Designing a minibinder against a BlaI/MecI/CopY family regulator

The surface to be covered, on a bacterial BlaI/MecI/CopY family transcriptional regulator, is mostly helical, with hydrophobic patches set among charged side chains. A 75-residue minibinder meets it with three helices. All structures and binding outcomes here are computed predictions, and none has been measured.

Target sequence: MSKKDIPNLSPANFEIMKIVWEKGEATINDVVEAINAKRVDKLRRTTIQVQMNRLEEYGWLKHRKEGRTFYYTAVIEKQKTRRDIVMDIKERVFSGSPTELVKCLFDSSDLKPEDIKELRQLLDKYDKE

Starting binder: MELSEKELSRLLTAILLLALGNEEKEDEIISSYLELVEEGTEEAKEKFVEVLVKNFSEFIKEVLKEIREEKKKKQ

In silico complex, binder last:
């Protein structure tokens, strides 16, 4: 199993990755502060430390040491992760699924013919992907 | 709907990529999806689909608005 696969990324781990991507590099304390700033129920430093160790073990983070402090950076870029998640959603949720689910998503958006025409023009930007 | 299955798949990919560029929608969609991956139940799948439906229609309207505004500025 690849250490980079989406199945190895939990919601909690993804939150940590967002913080590291935003900061460029981060210590465990940086991540603890950022996560707990958003929470009523604070997470312990040790909980976040375990999660960051797992992310490094799975190949999402790496660190450098300066003195006694570990500075973590992301191995996997944010845009690649977004693309991987999109492809995983398509494979896991829509693969083998009736085309009707995809059609339902677009129909629920109440799209008019002119909207569809403009969305087709958007496809030109992403055809090369 | 008039779109082919291939066109629907391509649009789904493009729109999901744009939606994940929106921080608020990114958090809701990705968190729900990762919960589905972790749990693997039909209930989690149904919950994720509901999150997609809710956010997809709103996001498509935002995308269309931005496309139209961008055209006005360039012309």
């Amino acid at each position: 199993m690849s250490k980079k696969d989406i199945p190895n990324l939990s919601p909690a781990n993804f939150e940590i990755m967002k913080i590291v991507w935003e900061k460029g590099e981060a210590t465990i304390n940086d991540v603890v502060e950022a996560i707990n700033a958003k929470r009523v129920d604070k997470l312990r430093r040790t909980t976040i430390q375990v999660q960051m160790n797992r992310l490094e073990e799975y190949g999402w983070l790496k660190h450098r040491k300066e003195g006694r402090t570990f500075y973590y950076t992301a191995v996997i870029e944010k845009q690649k992760t977004r693309r991987d998640i999109v492809m995983d959603i398509k494979e896991r949720v829509f693969s083998g699924s009736p085309t009707e689910l995809v059609k339902c998503l677009f129909d629920s958006s109440d799209l008019k013919p002119e909207d569809i025409k403009e969305l087709r023009q958007l496809l030109d930007k992403y055809d090369k992907e | 709907m008039e779109l082919s299955e291939k066109e629907l798949s391509r649009l789904l990919t493009a729109i999901l990529l744009l939606a994940l560029g929106n921080e608020e929608k990114e958090d809701e969609i990705i968190s729900s999806y990762l919960e589905l991956v972790e749990e693997g139940t039909e209930e989690a799948k149904e919950k994720f689909v509901e999150v997609l439906v809710k956010n997809f229609s709103e996001f498509i309207k935002e995308v269309l608005k931005e496309i139209r505004e961008e055209k006005k500025k360039k012309q």

Each mutant is made from, and compared with, the best design so far, called the incumbent. Edits always change the binder.

1. Is the L20A, F56D mutant a stronger binder? No, it is predicted to be weaker. Binder L20 rests against target R82, and binder F56 against target L105 and F106. Neither replacement keeps a steady contact, and aspartate is probably a poor neighbour for that nonpolar patch.

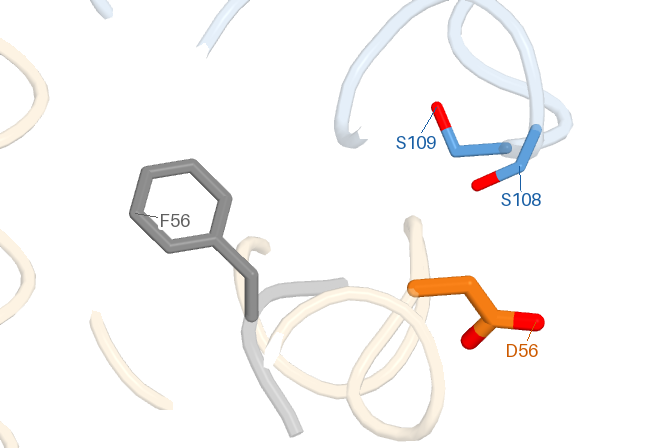
F56D near target S108 and S109, with the old binder laid onto the new pose, the old side chain gray, the new orange and target residues blue. Throughout, dashed lines are the polar contacts of just the one model drawn; a bond that most other predictions lack is treated as absent in the text.

2. Is binding enhanced by L11F with L64Y? No, predicted binding is diminished. Binder F11 meets the same target residues as leucine, F106, L119 and L123, so its bulk reaches no new partner. Binder Y64 gains a hydrogen bond to target D115 but leaves target L119.

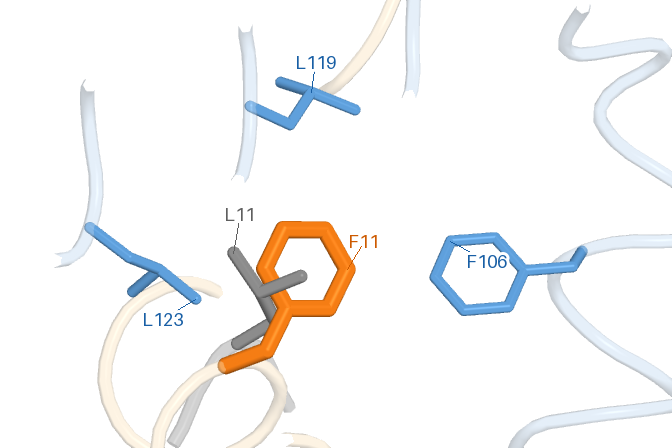
L11F beside target F106, L119 and L123.

3. Would the V53K, S57E, I60L mutant bind less well than the incumbent? Yes, less well, by prediction. Along the binder's third helix, K53 still meets target L105 and L60 reaches target L119, but positions 57 and 60 both lose their packing against target S109.

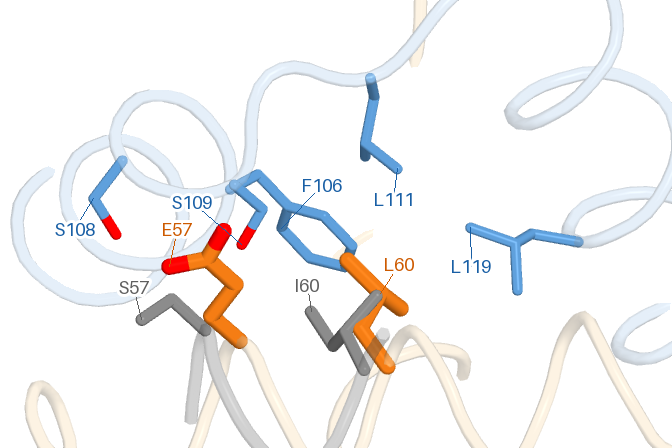
I60L and S57E with target F106, S108, S109, L111 and L119.

4. How would R10E with L12F change the interaction? It likely wouldn't change the modelled binding, and the incumbent stays. Binder F12 adds target I89, V102 and L105 to leucine's contact with target F94. Meanwhile R10E turns a salt bridge with target D127 into a meeting of like charges. A gain and a loss may be cancelling.

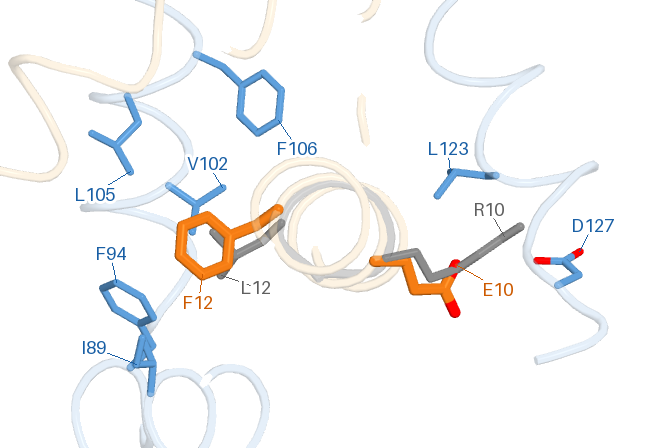
L12F and R10E with target I89, F94, V102, L105 and D127.

5. Does L3S with L17V make a stronger binder? No, the prediction is a weaker one. Binder L3, in the opening loop, covers target I116 and R120, while binder L17 covers target R83 and V86. Both replacements lose these contacts, probably for lack of reach.

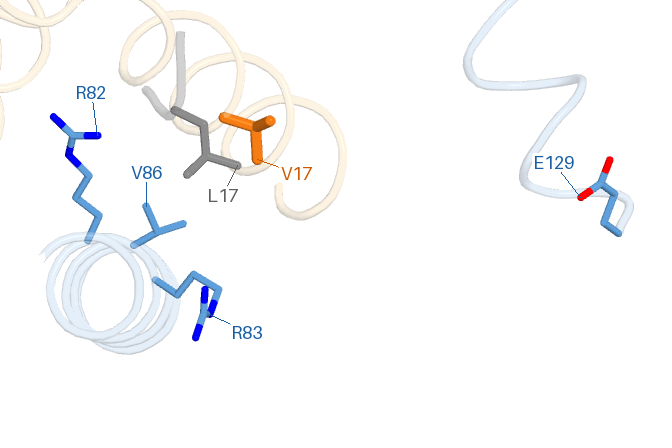
L17V near target R82, R83 and V86.

6. Is binding enhanced by L11I, L20I and E35S? No, it is computed to diminish. Binder I11 loses target L119, and binder I20 loses a backbone hydrogen bond to target R82. Binder position 35 only grazes the target either way. Isoleucine branches closer to the backbone than leucine, which may spoil the fit.

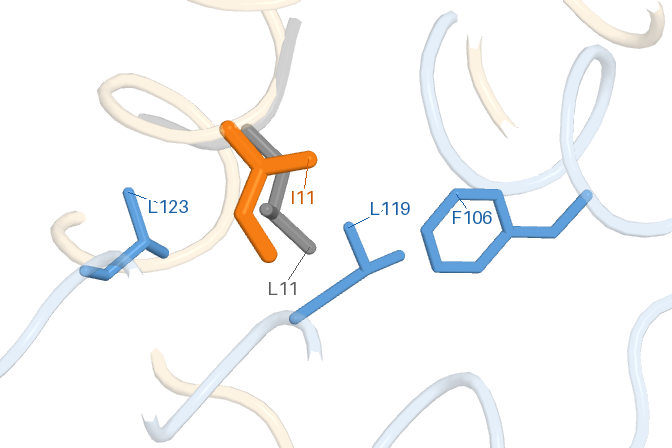
L11I beside target F106, L119 and L123.

7. Would the R10L, F56Y mutant bind less well than the incumbent? Yes, weaker binding is expected. Binder L10 has no charge to pair with target D127, and binder Y56 keeps target L105 but loses target F106. Either loss could be responsible.

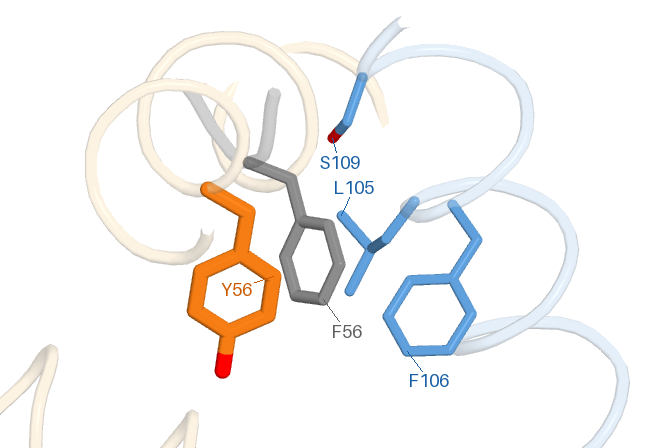
F56Y near target L105, F106 and S109.

8. How would L12F with S31N change the interaction? It would strengthen it, by prediction, and this mutant becomes the incumbent. Where leucine meets only target F94, binder F12 also reaches target I89, K90, V102 and L105 from the first helix. Binder position 31 merely brushes target P11 before and after. The ring is the likelier cause, as mutant 4 also suggests, though it is not tested alone.

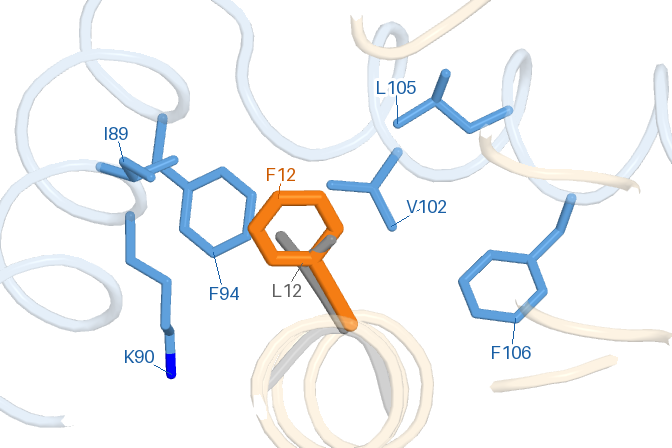
L12F among target I89, K90, F94, V102 and L105.

9. Is the I30Q, K71Q mutant a stronger binder? No, it is modelled as weaker. In the binder's second helix, polar Q30 keeps target F14 but loses target I85. Binder Q71 retains a hydrogen bond to target Q121 but, being neutral, gives up the salt bridge to target E118.

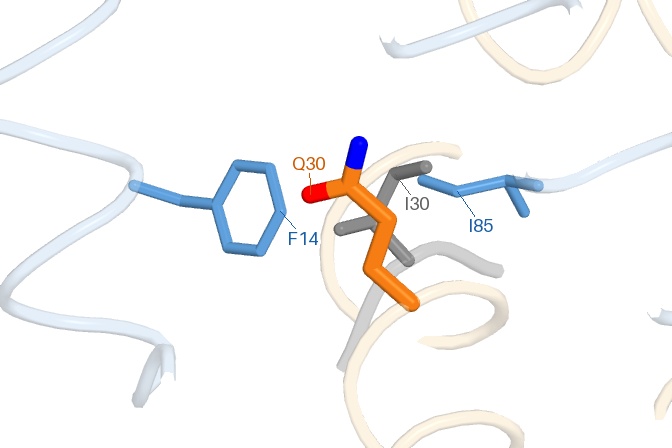
I30Q beside target F14 and I85.

10. Is binding enhanced by D27Y, N31Y and L36W? No, predicted binding is essentially unaltered, so the edits are dropped. Binder Y31 settles against target P11 and binder W36 against target R92, but D27Y removes a salt bridge to target K18. The added packing may only repay that loss.

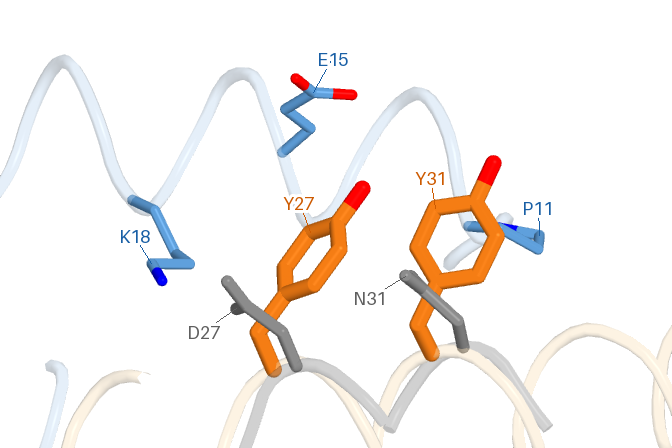
D27Y and N31Y near target P11, E15 and K18.

11. Would the F12W, V37Y mutant bind less well than the incumbent? Yes, it is predicted to. The binder shifts position: its W12 leaves the patch around target F94 for target L9 and W60, and its Y37 leaves target R92 for target I6 and N8. Tryptophan may be too large for the original site, although the tyrosine could also drive the move.

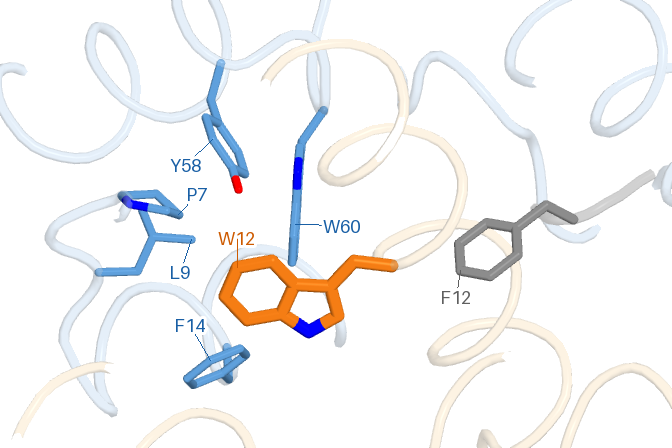
F12W near target L9, F14 and W60, with the old binder laid onto the new pose.

12. How would R10I with L17Q change the interaction? It would weaken it in the model. Binder I10 lies against target L123 and Y126 but forfeits the salt bridge to target D127. Binder Q17 keeps target V86 and makes a backbone hydrogen bond to target R82, yet loses leucine's packing against target R82 and R83.

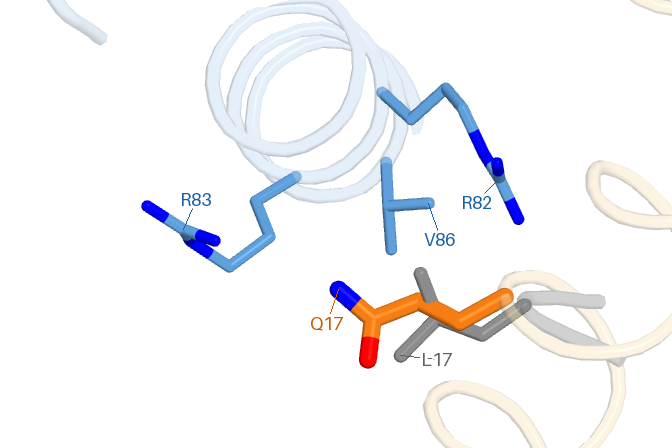
L17Q beside target R82, R83 and V86.

13. Is the R10M, I29V, L52E mutant a stronger binder? No, it is predicted to be far weaker. No reliable arrangement of the complex emerges, so new contacts cannot explain why. Plausibly, removing the partner of target D127 and placing a charge near target L105 both carry a cost.

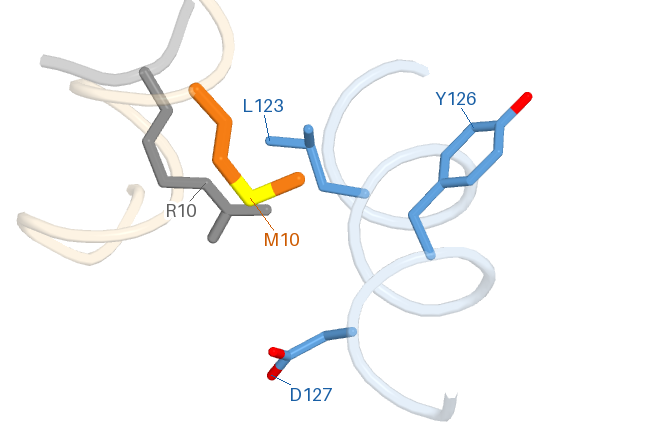
R10M with target L123, Y126 and D127.

14. Is binding enhanced by L3I with L20E? No, computed binding is greatly diminished. In the incumbent, L3 covers target I116 and R120, and L20 lies against target R82. The mutant cannot be placed with confidence, so nothing shows that its glutamate pairs with that arginine, or which edit does the harm.

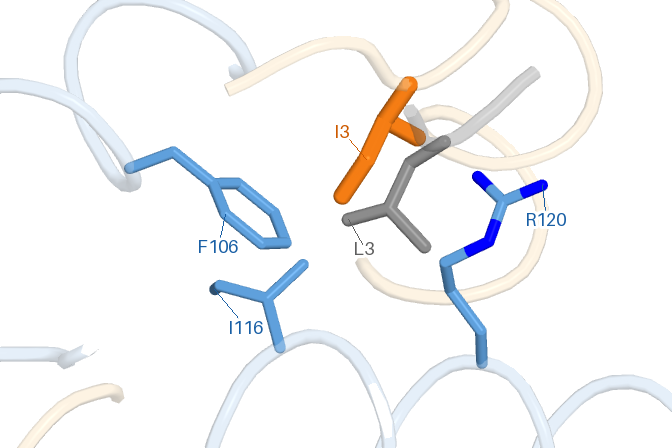
L3I with target F106, I116 and R120.

15. Would the E26Q, L64A mutant bind less well than the incumbent? Yes, far less well, by prediction. Binder Q26 reduces a salt bridge with target R82 to a hydrogen bond, and binder A64 no longer reaches target L119. Both losses may matter, though with other contacts forming elsewhere they do not fully explain so large a drop.

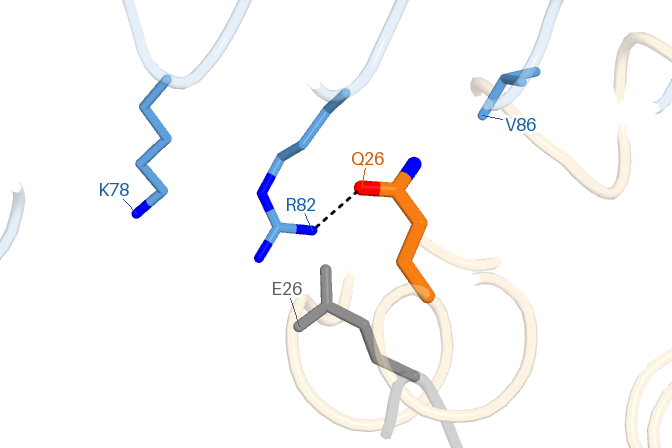
E26Q near target K78, R82 and V86.

16. How would L3F, L8Y and S57K change the interaction? They are predicted to strengthen it, and all three pass into the incumbent. Binder F3 keeps target I116 and R120 while adding target F106 and L123. Binder Y8 adds target T99, and binder K57 trades target S109 for hydrogen bonding with target S108. Broader aromatic coverage may help, but no single edit can take the credit.

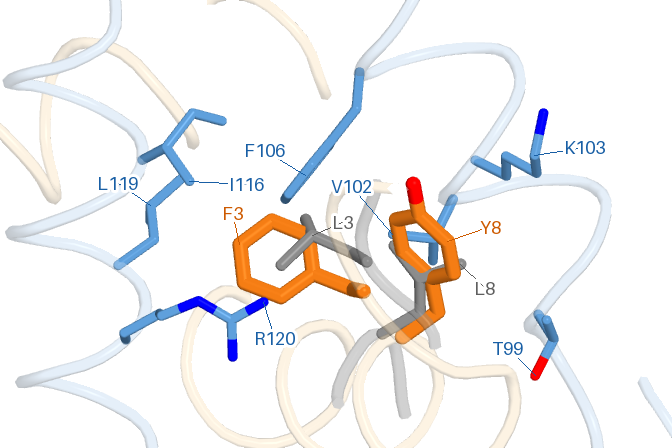
L8Y and L3F with target T99, V102, K103, F106, I116 and R120.

17. Is the A14Y, F56G mutant a stronger binder? Yes, it is computed to be stronger and becomes the incumbent. The contacts do not readily explain this: binder Y14 keeps target L122 but loses target Y126, and binder G56 gives up packing against target V102 and L105. Elsewhere, binder F12 gains target L101 and binder V49 gains target F94, so the helices may settle differently.

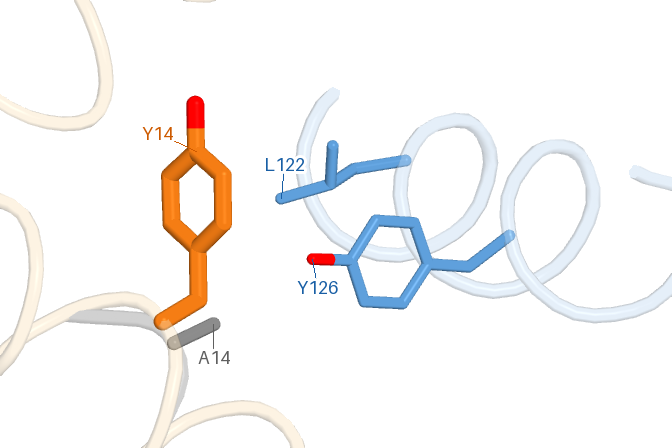
A14Y beside target L122 and Y126.

Mutant 17 is the best design overall, carrying L3F, L8Y, L12F, A14Y, S31N, F56G and S57K. It is predicted to bind far better than the start, with a confidently modelled interface.

Final binder: MEFSEKEYSRLFTYILLLALGNEEKEDEIINSYLELVEEGTEEAKEKFVEVLVKNGKEFIKEVLKEIREEKKKKQ

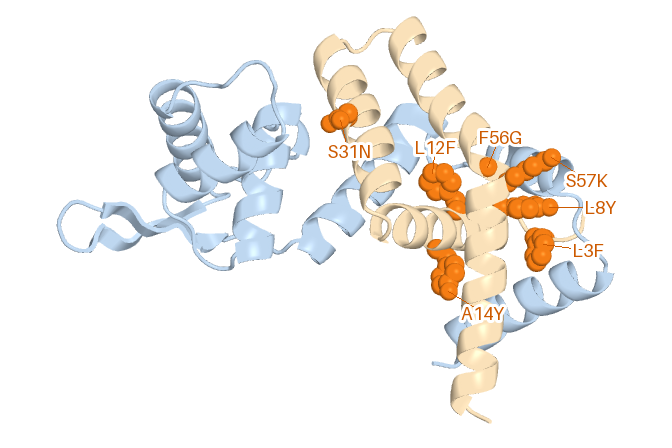
The final complex, with the target pale blue, the binder pale orange and side chains that differ from the start as orange spheres.

What, then, does this target want? The predictions favor aromatic side chains on its hydrophobic patches: phenylalanine at binder position 12 against target I89, F94 and V102, with phenylalanine at binder position 3 and tyrosine at 8 around target F106. They favor keeping leucine at binder positions 11, 17, 20 and 64 and isoleucine at 30, along with the salt bridges from binder R10 to target D127 and from binder E26 to target R82. Binder position 56 needs no ring, at least when glycine there accompanies binder Y14.

The predictions discourage shortening those aliphatic side chains or making them polar, placing acids at binder positions 20, 52 or 56, and enlarging binder position 12 to tryptophan. Since every mutant combines edits, each of these preferences remains an inference.